The target is a SLAP domain-containing protein from Cytobacillus.

Target sequence: MHSLVFQEKWASTLSEKDRKEIEGIYSQSVPHLQKGMIGFTSIWQAKNHREDLLISVLIQNTTKEAFVLEHTVVSYLAEDGTQLAQHIFTTNQIHVEPNTSMPWTFIFPGAGDVLERGAGRLVLVD

Starting nanobody, numbered sequentially along the chain: QLQLQESGPGLVKPSETLSLTCTVSGGSVSDISKQWGWIRQPPGKGLEWIGHIKYRGSTKYNPSLENRVTISVDTSKNQFSLKLSSVTAADTAVYYCARMRGLPDDDHVFDVRGQGTLVTVSS

Every structure and binding outcome here comes from computational prediction rather than measurement.

Problem 1. Is the S33R variant predicted to bind the target less or more avidly than its parent, the starting nanobody?

Solution. Far less avidly, so the parent stays. S33 in CDR1 rests against target K17, whereas the arginine variant has no reliable bound pose. A long, positive side chain probably fits poorly beside that lysine.

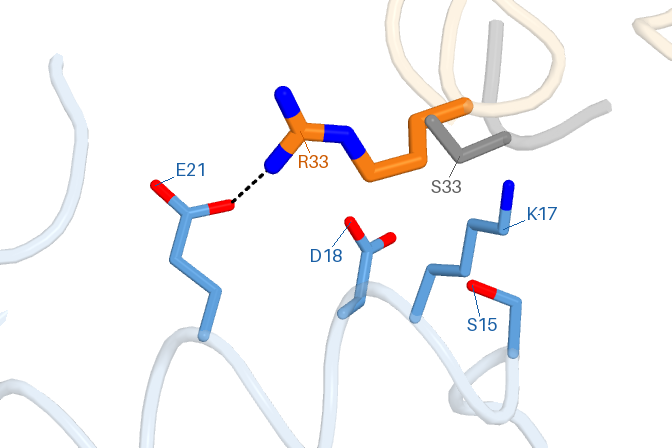
S33R near target K17 and D18, with the old side chain gray, the new one orange and target residues blue. The close-ups each come from a single predicted structure, whose polar contacts are dashed; only those that persist from model to model count as bonds in the text.

Problem 2. Are D105E and H108T together likely to harm binding?

Solution. No, the pair is predicted to be neutral and is not kept. In CDR3, E105 preserves the salt bridge to target K9 and adds hydrogen bonds to target W10 and T105. T108 hydrogen-bonds to target H49, which H108 only grazes. These extra contacts bring no evident benefit.

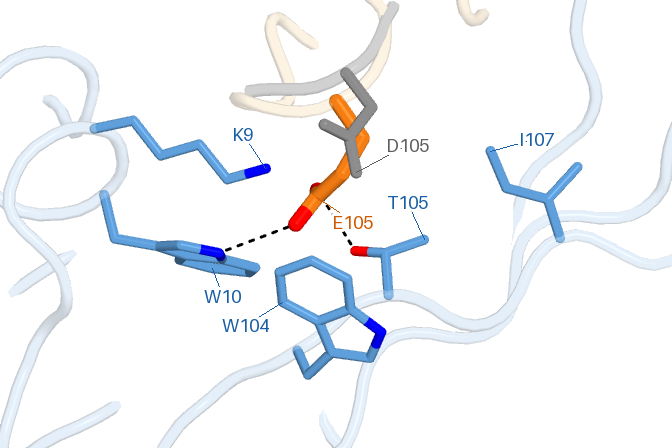
D105E with target K9, W10 and T105.

Problem 3. What would you expect M100F to do to binding strength, if anything?

Solution. It is predicted to strengthen binding, and this variant becomes the parent. Neither side chain at this CDR3 position touches the target consistently. Elsewhere, binder W49 gains packing against target H49, and binder D111 against target A46, so phenylalanine may act indirectly by shaping the loop.

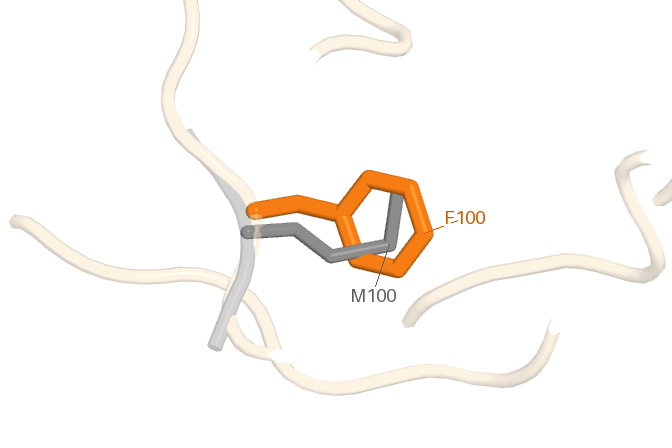
M100F, with no target residue close enough to draw.

Problem 4. Should P104L bind less or more avidly than the parent in the model?

Solution. Far less avidly, and it is discarded. P104 in CDR3 nestles against target K9, W10 and T13, all helical residues. With leucine, the nanobody cannot be placed confidently. Proline's compact ring and constrained backbone may both matter here.

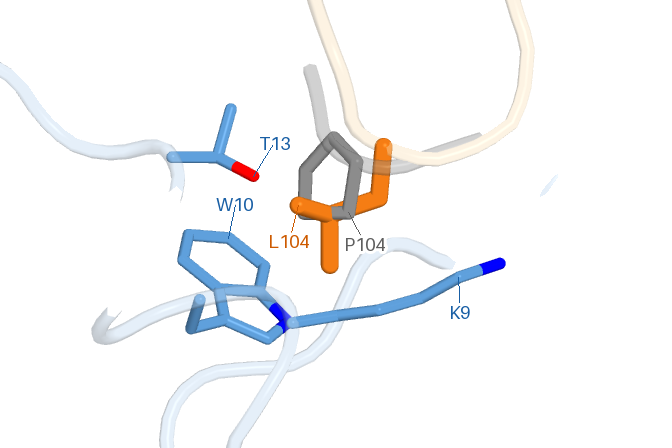
P104L with target K9, W10 and T13.

Problem 5. Is D106V likely to be harmful to binding?

Solution. No, it is predicted to help and is carried forward. D106 in CDR3 hydrogen-bonds to target N48 and pairs with target R50, while valine lies against target L54. Nearby packing shifts, with both gains and losses. Covering a hydrophobic patch plausibly pays more than polar bonds that compete with water.

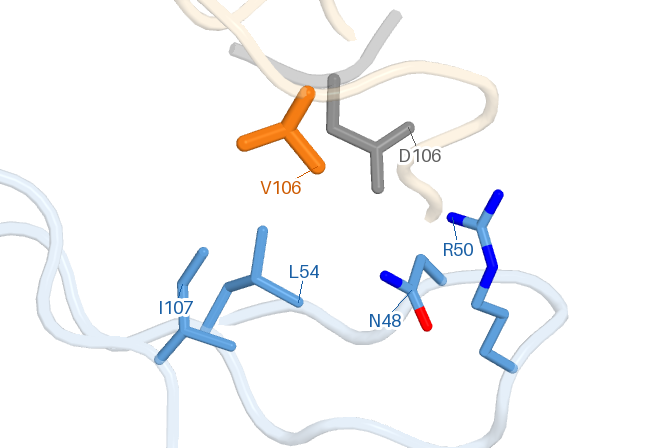
D106V among target N48, R50, L54 and I107.

Problem 6. Would you predict P104W to bind less or more avidly than the parent?

Solution. The prediction is far less avidly, so proline remains. Its fit against target K9, W10 and T13 gives way to an uncertain pose. Tryptophan offers more hydrophobic surface but probably cannot reproduce proline's shape or backbone turn.

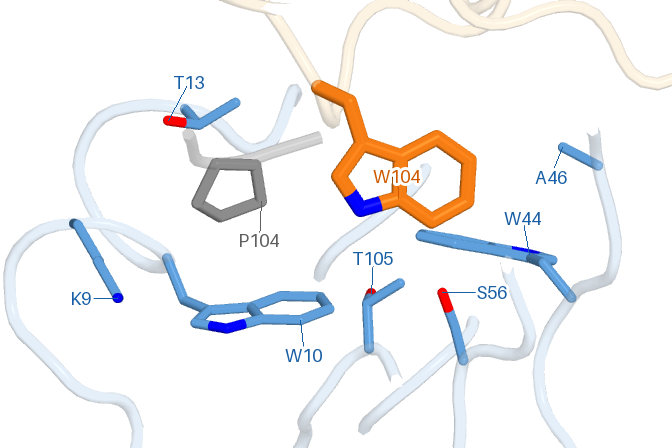
P104W laid onto the parent's pose, near target K9, W10, T13 and W44.

Problem 7. Is R101L likely to hurt binding?

Solution. No, it is modelled as neutral, and the parent stays. R101 in CDR3 forms a salt bridge with target D18 and leans on target W44. Leucine loses the bridge and only skims W44, but binder K34 now pairs with D18, which may compensate.

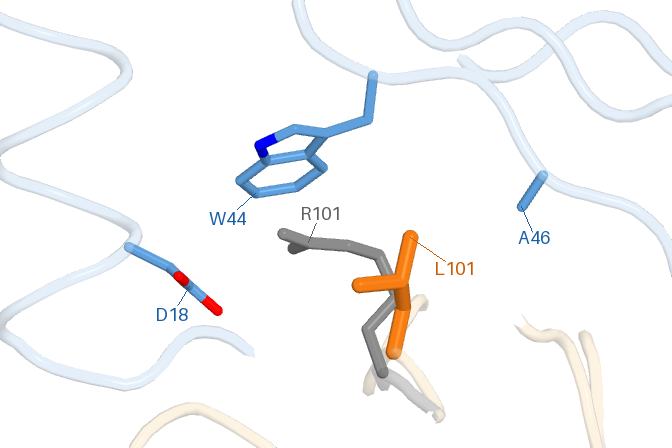
R101L with target D18, W44 and A46.

Problem 8. What effect, if any, would you expect from R101I?

Solution. Essentially none is predicted, so arginine is retained. Isoleucine maintains contact with target W44, and binder K34 again takes over the bridge to target D18. Both steps suggest that arginine is replaceable when another residue supplies the charge.

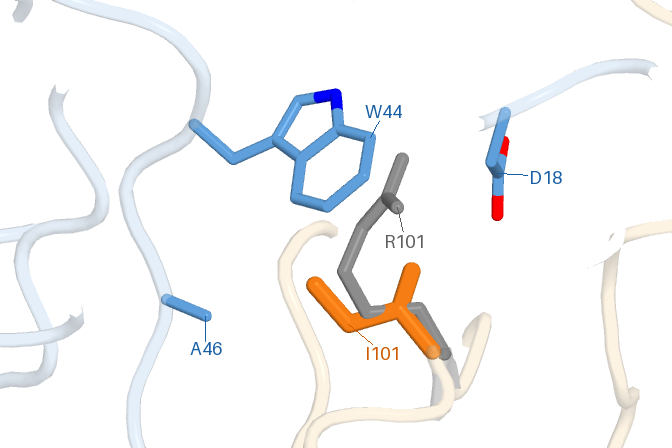
R101I with target D18, W44 and A46.

Problem 9. Is V109A computed to bind less or more avidly than the parent?

Solution. More avidly, making it the new parent. V109 in CDR3 sits against target L54, whereas alanine only brushes target A46, K47 and L54. Meanwhile, binder D107 gains a salt bridge with target R50. The smaller side chain may let the loop settle into a better position.

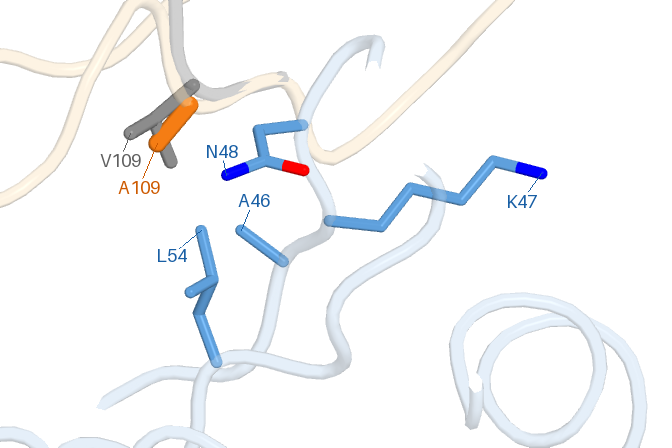
V109A with target A46, K47, N48 and L54.

Problem 10. Is H108E likely to be detrimental?

Solution. No, it is predicted to be neutral and is left out. Either residue at this CDR3 position makes only glancing contact with target K47, N48 and H49. Binder W49 and D107 pick up some packing without apparent benefit.

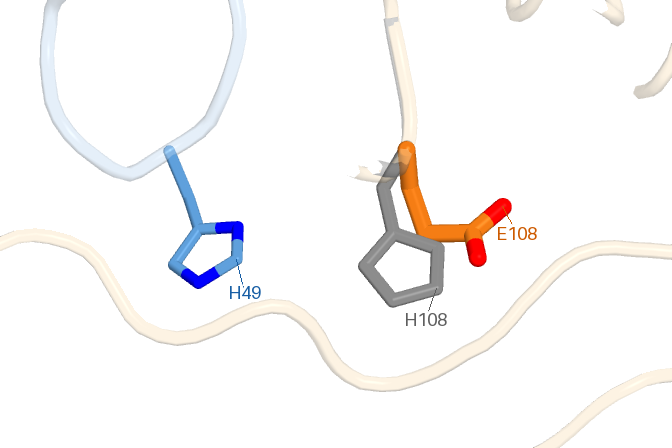
H108E beside target H49.

Problem 11. What would you expect D111K to do to binding strength?

Solution. Probably nothing, by prediction, and the parent is unchanged. D111 in CDR3 touches target A46, while lysine reaches target L115 instead. Neither forms a salt bridge with the target, which may explain why reversing the charge is tolerated.

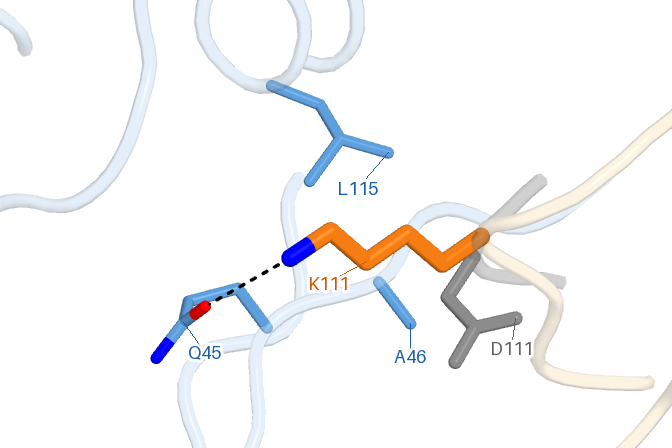
D111K with target Q45, A46 and L115.

Problem 12. Is F110Y modelled as binding less or more avidly than the parent?

Solution. About equally avidly, so phenylalanine stays. Both residues at this CDR3 position lie against target K47 and N48 and share a backbone-to-backbone hydrogen bond with K47. The added hydroxyl appears to contribute little.

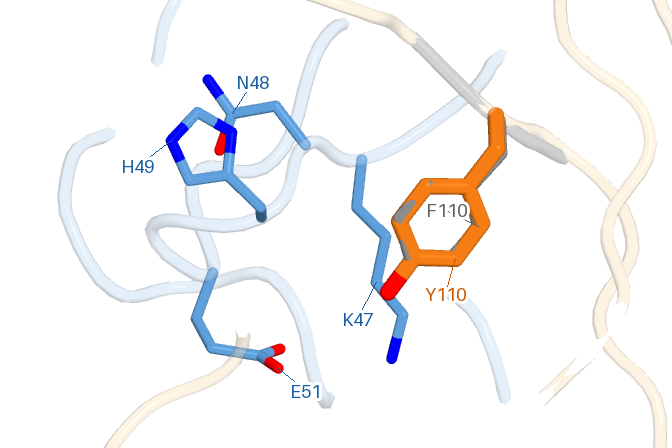
F110Y with target K47, N48, H49 and E51.

Problem 13. Is L103R likely to harm binding?

Solution. Yes, the predicted loss is large, and the replacement is dropped. L103 in CDR3 presses against target W10 and W44, but the arginine variant finds no dependable pose. Burying a charge against these tryptophans is probably costly.

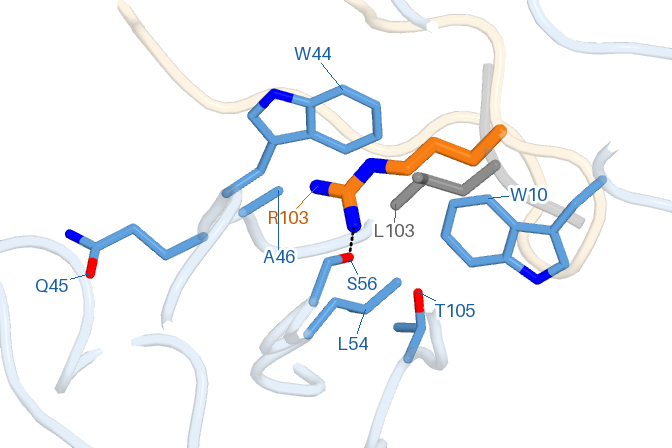
L103R among target W10, W44 and L54.

Problem 14. How would you expect D105G to affect binding, if at all?

Solution. It is predicted to weaken binding, so aspartate remains. D105 both packs against target K9 and pairs with its charge. Glycine makes no lasting contact, and binder L103 also loses target W10. Since glutamate is tolerated alongside H108T, an acidic side chain seems to be what counts.

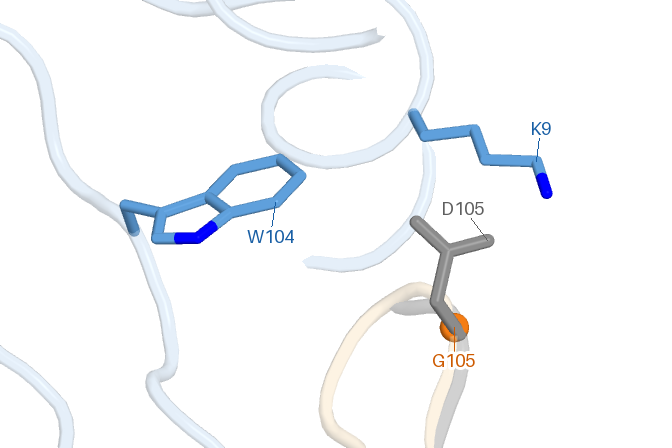
D105G with target K9 and W104.

Problem 15. With D31E and D107N together, is the nanobody predicted to bind less or more avidly?

Solution. Less avidly, and neither is kept. E31 in CDR1 preserves the salt bridge to target K17. N107 in CDR3 gives up the bridge to target R50, and binder L103 slips off target W10. The lost charge pair is a plausible cause, though this step does not separate the replacements.

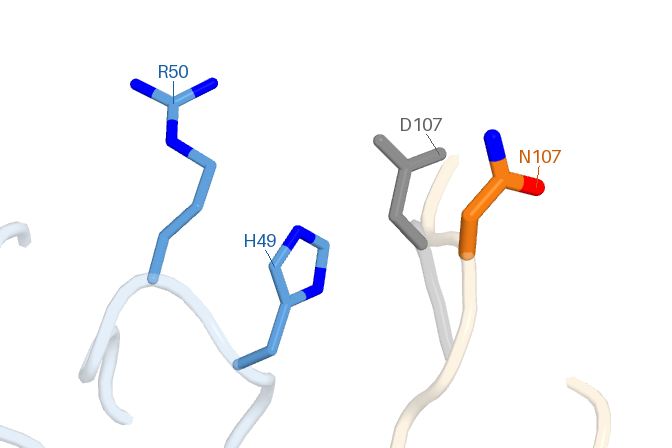
D107N with target H49 and R50.

Problem 16. Is P104G likely to be harmful?

Solution. Yes, predicted binding is far weaker, and the parent stands. Glycine trades proline's packing against target K9, W10 and T13 for a backbone hydrogen bond to T13. Binder L103 shifts, and binder D107 loses its bridge to target R50. Small and large substitutes all fare badly, suggesting a need for proline's particular shape and rigidity.

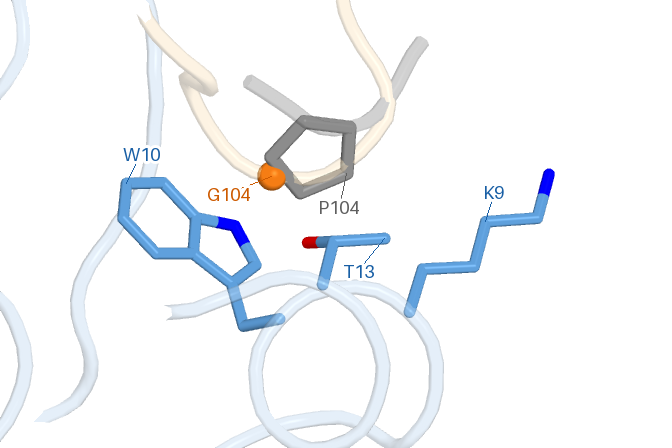
P104G with target K9, W10 and T13.

Problem 17. What would you expect S30T and K54S together to do to binding strength?

Solution. They are predicted to strengthen it, and both are kept. Position 30 in CDR1 has no persistent target contact before or after. Binder K54 in CDR2 grazes target S15, while serine makes no stable contact. The contacts do not explain the gain, and neither replacement can be credited alone.

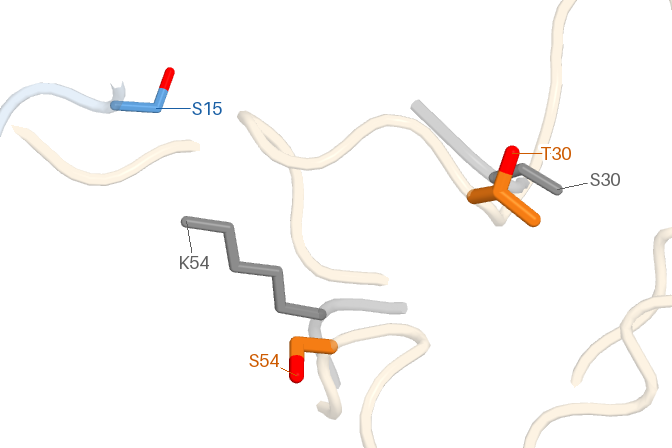
K54S and S30T, shown with target S15.

The best design carries S30T, K54S, M100F, D106V and V109A, and its predicted binding is far better than that of the starting nanobody.

Its sequence: QLQLQESGPGLVKPSETLSLTCTVSGGSVTDISKQWGWIRQPPGKGLEWIGHISYRGSTKYNPSLENRVTISVDTSKNQFSLKLSSVTAADTAVYYCARFRGLPDVDHAFDVRGQGTLVTVSS

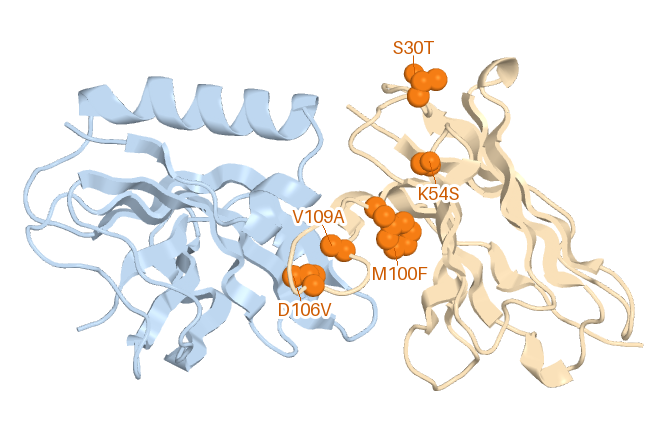
The final complex, with the target pale blue, the binder pale orange and side chains that differ from the start as orange spheres.

Against this target, the predictions favor an interface carried mainly by CDR3. They prefer proline at 104 against target K9, W10 and T13, leucine at 103 against target W44, and a hydrophobic valine at 106 against target L54 and I107. An aromatic residue at 110 lies along target K47 and N48. Phenylalanine at 100 and a small alanine at 109 are favored too, perhaps for their effect on loop shape, as is the pairing of T30 with S54.

Around that core, the favored design matches charges: binder D105 with target K9, binder D107 with target R50, and binder D31 with target K17. Positions 101, 108 and 111 tolerate the alternatives tried. The predictions argue against replacing P104, putting arginine at 33 or 103, and removing the acidic side chain at 105 or, less certainly, at 107.